Biochemist: The target is a bacterial nucleotidyltransferase.

Target sequence: MIDSIEIVKKQIVDALMPLNPEIIILFGSYAYGVPNKNSDLDICIVEKEYSNKWKEKEKIRKLLNKIDMPMDILNPKLDEFEFYKNEINSVYYDADKKGIWLWKKNS

Starting minibinder: SSKEDLERAGLPPEQFIEYEIEKKNGRVVSGFVPKETDKDYIDLYLPDMDGRPAARIPKSDILRLRQ

Computed backbone of the complex, before any changes:
Amino acid sequence: MIDSIEIVKKQIVDALMPLNPEIIILFGSYAYGVPNKNSDLDICIVEKEYSNKWKEKEKIRKLLNKIDMPMDILNPKLDEFEFYKNEINSVYYDADKKGIWLWKKNS
Amino acid sequence: SSKEDLERAGLPPEQFIEYEIEKKNGRVVSGFVPKETDKDYIDLYLPDMDGRPAARIPKSDILRLRQ
């Protein structure tokens, strides 16, 4: 089981690279809780720019569709993530402070 | 639209008010708040959160609500 989650983490990063993401974070029960069989993988993918959040979320879902695990996707733009990560008791604060950082762009 | 965003998230639009929330610490956040709230806090919903609250804001932290 633990080997399969590490494989899934790598699959997620590899699948999302075409979007040139700024940050990818695994959060929620798989990061700092106790997951069960009904738990979704909670993925926060941060991009610098896109024109429509809902269309971009569907694009992200299509890129991830080979991975056979249920997923919840948050797809803030970088400025939204940077703003809300400082809002105590927010999901973005928790992702930033307690999440597992799968990817961080160097520039 | 706000109604469409709430419906996509599975949230009944008639049960929410869109507010701009000025906090006592100077931060301003905007989003959807249930019309019926806990006595001590509000749950702030953003359109992209798939029906989960984005933040729980203590009422004691709020300076002002604007629609």
């Amino acid at each position: 089981m633990i080997d399969s989650i590490e494989i899934v983490k790598k699959q997620i990063v590899d699948a999302l690279m075409p979007l040139n993401p700024e940050i990818i974070i695994l959060f929620g029960s798989y990061a700092y809780g106790v997951p069960n069989k009904n738990s979704d993988l909670d993925i926060c993918i941060v991009e610098k720019e896109y024109s429509n959040k809902w269309k971009e979320k569907e694009k992200i879902r299509k890129l991830l569709n080979k991975i056979d695990m249920p997923m919840d996707i948050l797809n803030p733009k970088l400025d939204e993530f940077e703003f809300y990560k400082n809002e105590i008791n927010s999901v973005y604060y928790d992702a930033d402070k307690k999440g597992i950082w799968l990817w961080k762009k160097n520039s | 639209s706000s109604k469409e965003d709430l419906e996509r998230a599975g949230l009944p639009p008639e049960q929410f008010i869109e507010y701009e929330i000025e906090k006592k610490n100077g931060r301003v956040v905007s989003g959807f708040v249930p019309k019926e709230t806990d006595k001590d806090y509000i749950d702030l919903y953003l359109p992209d959160m798939d029906g989960r609250p984005a933040a729980r804001i203590p009422k004691s932290d709020i300076l002002r609500l604007r629609q």

Structural biologist: The structures and effects on binding are all a model's predictions, plausible but unmeasured.

Biochemist: How does the binder fare with K23H+R52E+P58Y?

Structural biologist: It ranks worse than the start. The edits alter two strands and reverse a charge in a loop, but neither design docks convincingly, so contacts cannot explain the drop.

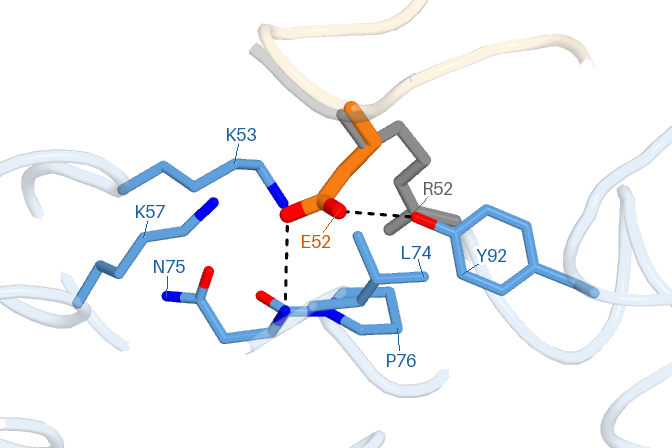
R52E near target K53, K57 and Y92, with the old binder overlaid on the new pose; old side chain gray, new orange, target residues blue. The close-ups each come from a single predicted structure, whose polar contacts are dashed; only those that persist from model to model count as bonds in the text.

Biochemist: What about K23G+V29A+A54V?

Structural biologist: The calculation disfavors it. Two strand side chains shrink and another grows, and the binder's placement remains uncertain.

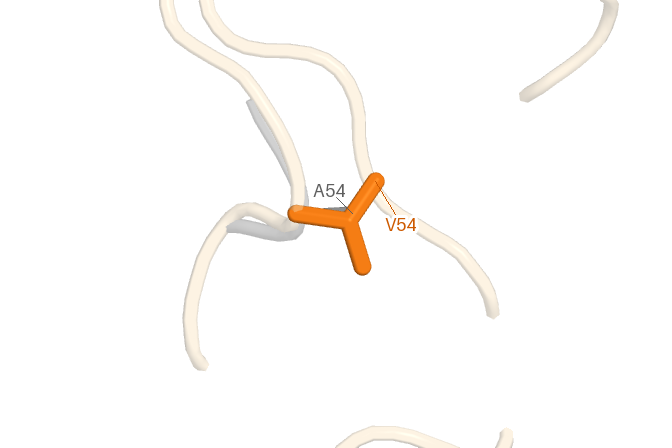
A54V, with the old binder overlaid on the new pose and no target residue close enough to draw.

Biochemist: And K23E+M49D?

Structural biologist: That candidate is inferior by the score. It puts acids in the binder's first strand and a loop, with no dependable interface to interpret.

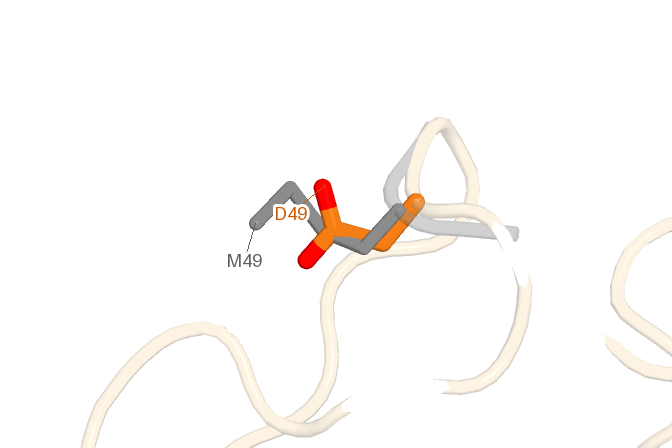
M49D, with the old binder overlaid on the new pose and no target residue within drawing range.

Biochemist: What does D48T+I57K do?

Structural biologist: It underperforms in silico. The binder loses a loop acid and gains a charge in its fourth strand, yet finds no clear site. The start remains the running best.

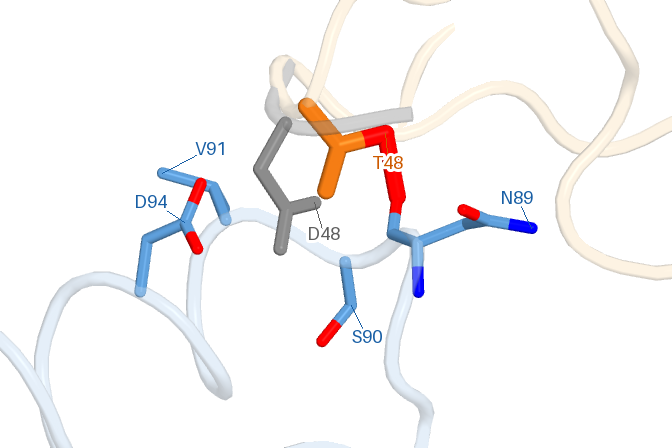
D48T near target N89, S90, V91 and D94, with the old binder overlaid on the new pose.

Biochemist: How about R56Y, in the fourth strand?

Structural biologist: It ranks far better and becomes the running best. The binder now has a well-defined placement. Its Y56 forms a backbone-to-backbone hydrogen bond with target N89, adds a further hydrogen bond and lies against that residue. Arginine has the same backbone groups, so I infer that the flat, less flexible tyrosine helps settle the strand against this target loop.

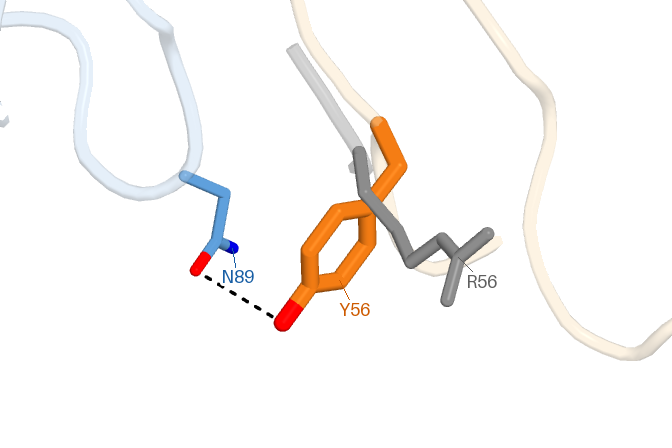
R56Y beside target N89.

Biochemist: What happens with Y56N?

Structural biologist: The calculation strongly disfavors it. The binder's contacts with target N89 give way to an uncertain placement. Asparagine can hydrogen bond too, so polarity alone seems insufficient; the ring's surface, or tyrosine's preference for strands, may be needed.

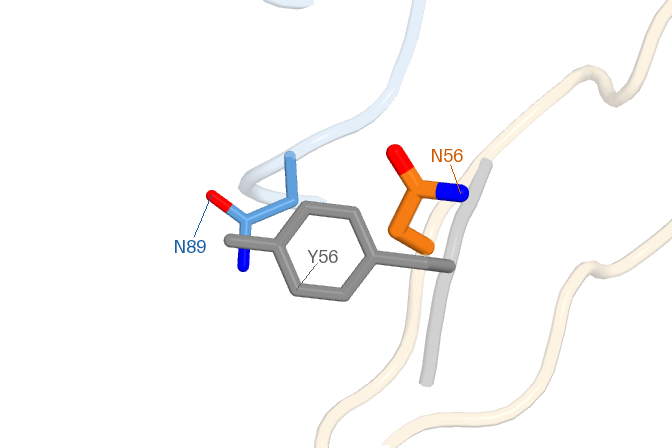
Y56N with target N89.

Biochemist: Next is R27K+D48F.

Structural biologist: It is far inferior by the score, and no reliable docking survives. In the running best, second-strand R27 forms a salt bridge with target E87, hydrogen bonds to the backbone of F83 and touches F83 and N86. The binder's loop residue D48 pairs with target K53 and hydrogen bonds to Y92. Lysine offers fewer hydrogen-bonding options than arginine, and phenylalanine has no charge, so either edit could be responsible.

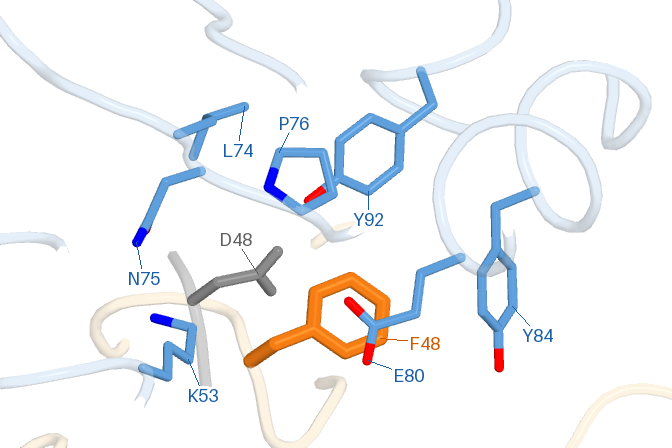
D48F with target K53, L74, E80, Y84 and Y92.

Biochemist: And A9G+D50N+A55M?

Structural biologist: This outperforms the running best by a wide margin in silico, and all three edits carry forward. The binder's loop residue D50 forms salt bridges with target K57 and R61 but sits near the like charge of D72. Neutral N50 gives up those bridges and hydrogen bonds to K57, D72 and the backbone of I73, plausibly relieving repulsion.

In the binder's fourth strand, A55 touches only target S90, whereas the longer M55 also reaches Y84 and E87. Position 9, in the first helix, just grazes target W54 either way. The edits arrive together, so I cannot divide the credit.

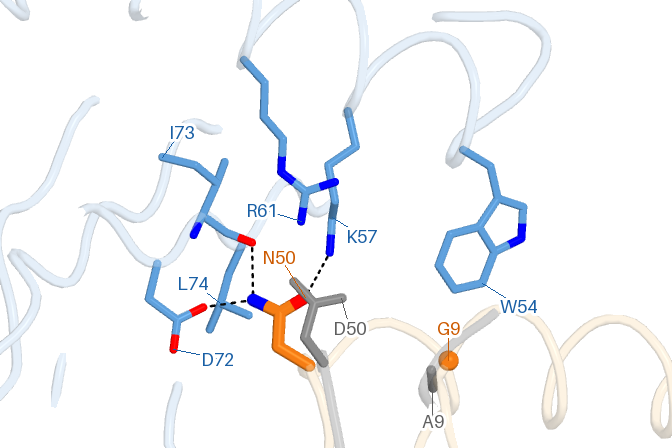
D50N and A9G with target W54, K57, R61, D72, I73 and L74.

Biochemist: Where does R27Y+S30E+A54V land?

Structural biologist: It ranks far worse. Binder Y27 loses arginine's salt bridge to target E87 and its hydrogen bond to F83, while position 30 only brushes target Y84 before and after. In the fourth strand, V54 keeps the backbone bond to target V91 and gains contact with Y84 and Y92. I suspect the loss of arginine outweighs that gain, though it is not isolated.

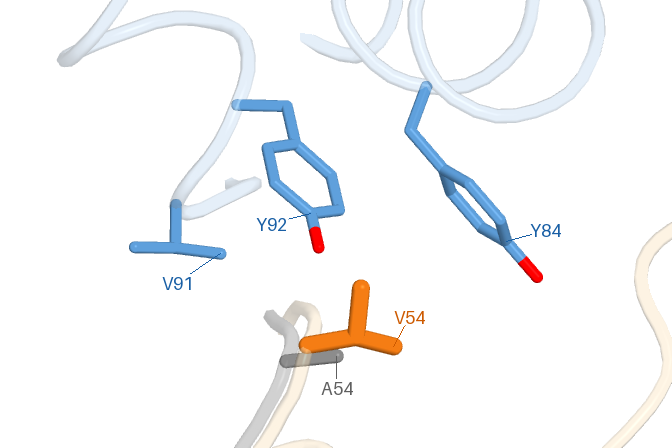
A54V with target Y84, V91 and Y92.

Biochemist: What comes of R8V+V28I?

Structural biologist: It is heavily disfavored by the calculation. R8, in the binder's first helix, rests against target W54, whereas the shorter valine makes no lasting contact. Position 28 skims target F83 in both versions. Binder D48 also switches its salt bridge from target K53 to K57, so the effects seem to spread beyond the edited sites.

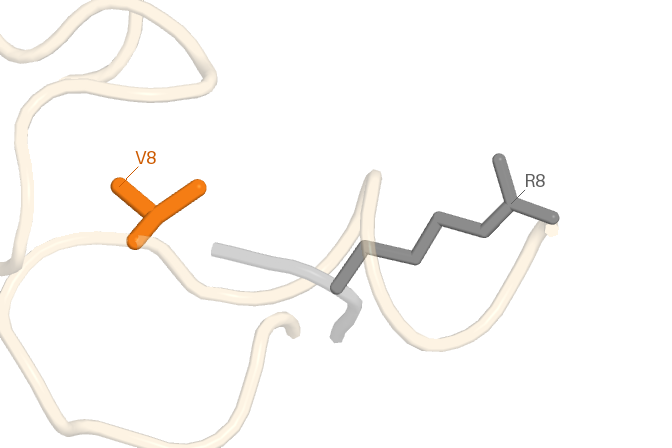
R8V, with the old binder overlaid on the new pose and no target residue near enough to show.

Biochemist: How does G9A+Q15L+Y56R do?

Structural biologist: It underperforms badly in silico. Binder R56 retains the backbone pairing with target N89 but loses tyrosine's additional hydrogen bond and close fit. Position 9 loses a marginal touch on target W54, and loop position 15 has no regular partner either way. Removing tyrosine is the likeliest cause, given the earlier single edits there.

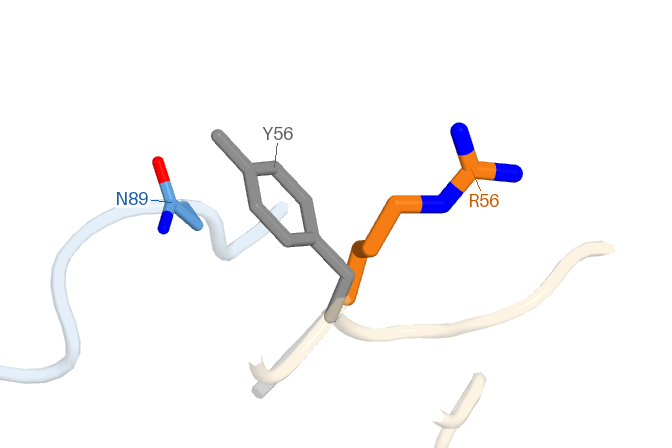
Y56R beside target N89.

Biochemist: What about R27K+A54P?

Structural biologist: That is much inferior by the score, with no trustworthy placement. Binder A54 pairs its backbone with target V91; proline lacks an amide hydrogen and tends to disrupt strands. But the arginine that grips target E87 and F83 is gone too, so the cause is ambiguous.

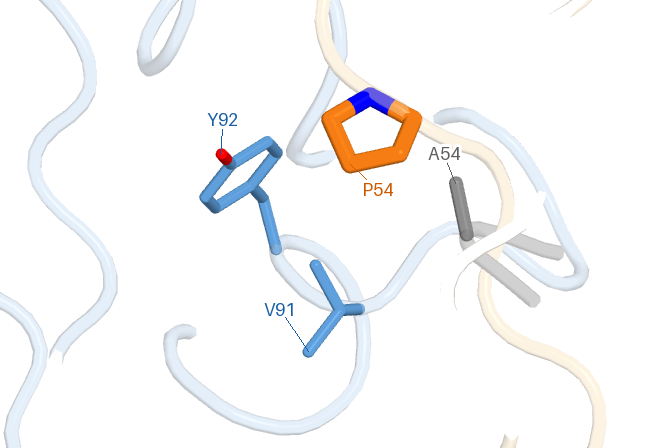
A54P with target V91 and Y92.

Biochemist: And E7K?

Structural biologist: It ranks about the same and is not carried forward. Neither side chain at this spot in the binder's first helix engages the target consistently, which probably explains why reversing the charge matters so little.

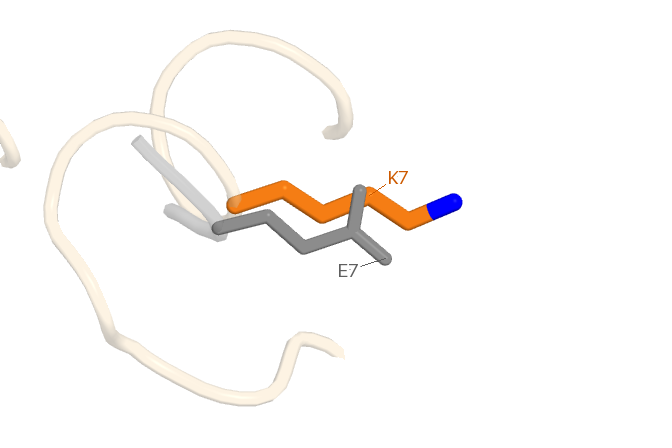
E7K, with no target residue close enough to draw.

Biochemist: What is the result for D48E+M49L?

Structural biologist: The calculation disfavors it sharply. Binder E48 still touches target K53 and now meets W54, but the salt bridge with K53 is lost. L49 keeps methionine's contacts with target L74 and Y92 but not V91, and neighboring binder N50 loses its hydrogen bond to target K57. The longer acid may unsettle this loop, although the two edits are not separated.

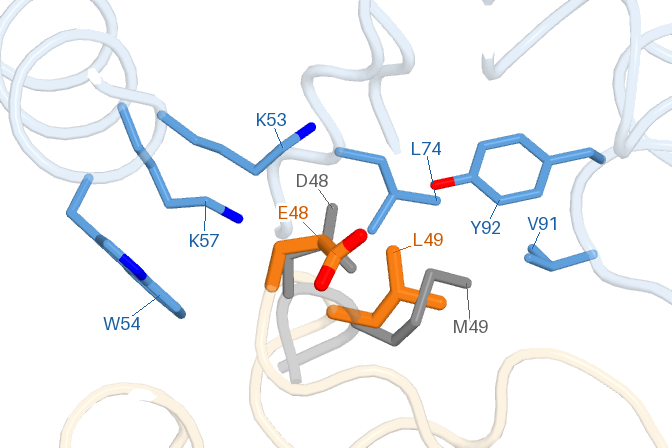
D48E and M49L with target K53, W54, K57, L74, V91 and Y92.

Biochemist: How about P47H, in the same loop?

Structural biologist: It ranks much worse. Binder P47 sits against target W54, while histidine maintains no contact. Proline rings stack well on aromatic faces and also restrict the backbone, so the edit may cost both a contact and the loop's shape.

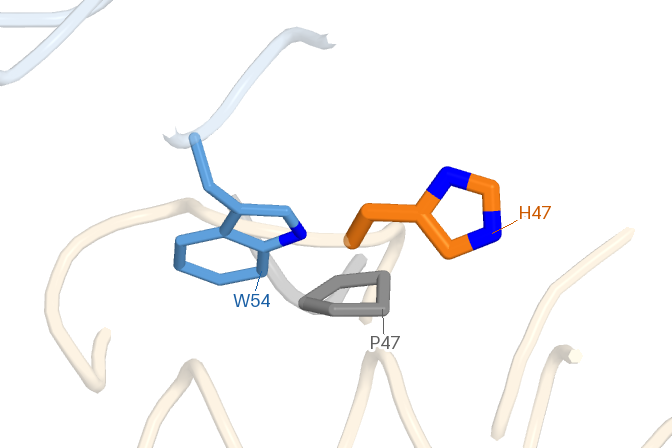
P47H with target W54.

Biochemist: What does R8G do?

Structural biologist: It is far inferior by the score. Binder R8 lies against target W54, which glycine hardly reaches. Arginine's long chain and flat, charged tip suit a tryptophan ring. Since valine also loses that contact, reach probably matters, though glycine may weaken the helix as well.

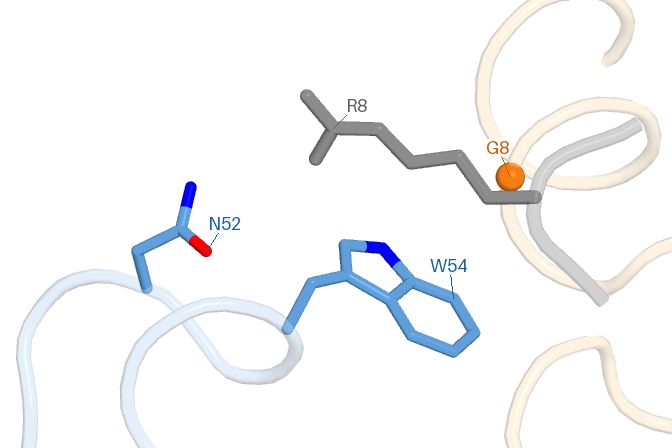
R8G with target N52 and W54.

Biochemist: And K23H+R27W+L46W?

Structural biologist: It underperforms severely in silico, and the docking becomes uncertain. Binder K23 and R27 both form salt bridges with target E87, and this candidate removes both. It also puts a bulky ring where the binder's loop residue L46 meets target Y84. Lost charge pairing or crowding could be responsible.

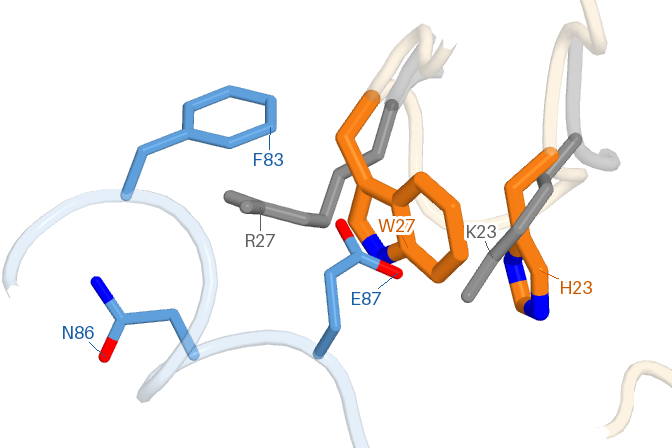
R27W and K23H with target F83, N86 and E87, the variant overlaid on the earlier design's pose.

Biochemist: How does M49L+A54L fare?

Structural biologist: The calculation favors it, and it becomes the running best. Binder L54 preserves the backbone bond with target V91 and adds contact with Y84 and Y92, whose rings suit a larger nonpolar partner. L49 keeps target L74 but gives up V91 and Y92. Elsewhere, binder R27, V29 and R52 gain contact with target F83, Y84 and F27, respectively, while binder L46 leaves Y84.

L54 is a plausible source of the gain, but it is not isolated, and valine reaches the same rings in a candidate that ranks far worse.

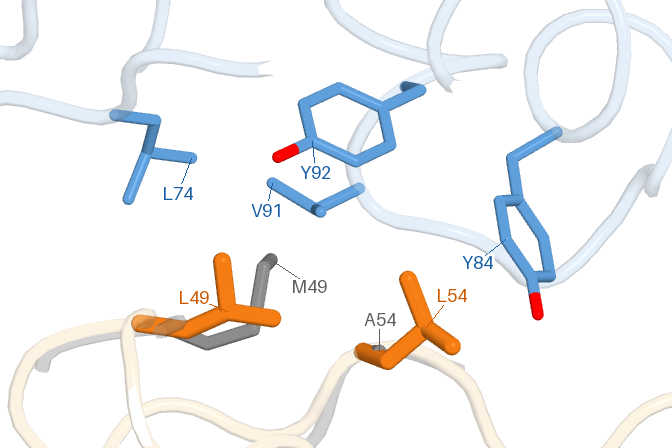
A54L and M49L with target L74, Y84, V91 and Y92.

Biochemist: What about P47G+Y56R?

Structural biologist: It ranks worse and is not kept. Binder G47 scarcely meets target W54, and R56 holds target N89 by a backbone hydrogen bond alone. Binder R27 and V29 also lose touch with target F83. Both edits remove rings that other candidates suggest are useful.

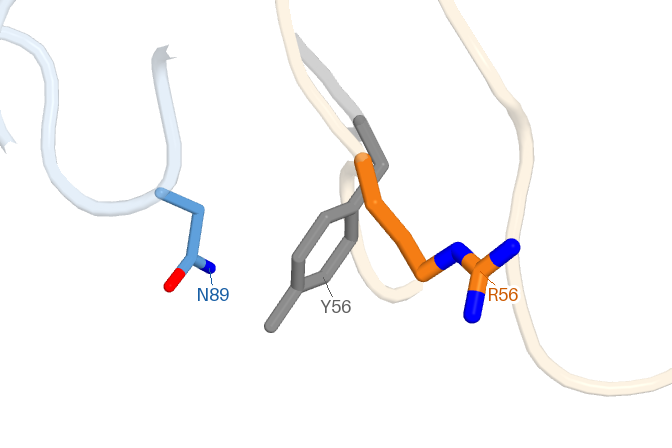
Y56R with target N89.

Biochemist: Which design is best overall?

Structural biologist: The one carrying A9G+M49L+D50N+A54L+A55M+R56Y. It is far superior to the start by the score, and its interface is predicted with confidence.

Its sequence: SSKEDLERGGLPPEQFIEYEIEKKNGRVVSGFVPKETDKDYIDLYLPDLNGRPLMYIPKSDILRLRQ

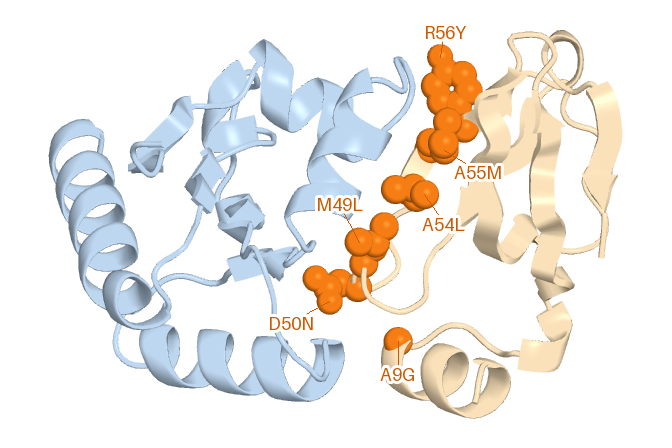
The whole final complex, with the target pale blue, the binder pale orange and side chains that differ from the start as orange spheres.

Biochemist: So what does this target want from a binder?

Structural biologist: The predictions favor a strand that pairs its backbone with target N89 and V91. Tyrosine at binder position 56 has the clearest support. Beside it, the best design uses sizable nonpolar side chains, L54 and M55, against target Y84, with L54 also reaching Y92. Target W54 appears to want cover from a long side chain and a compact ring, supplied by binder R8 and P47.

Around these, the favored design matches charges. Binder K23 and R27 pair with target E87, D48 with target K53, and R52 with target D42 and D72. Neutral N50 suits the mixed charges of target K57 and D72, while binder L49 meets target L74. These assignments are less certain because they are never edited singly.

The predictions argue against arginine or asparagine at binder position 56, shortening R8 and replacing P47. Candidates that replace R27 or D48 also rank worse, even with the charge preserved, and proline in the pairing strand looks risky, though all of those come with other edits.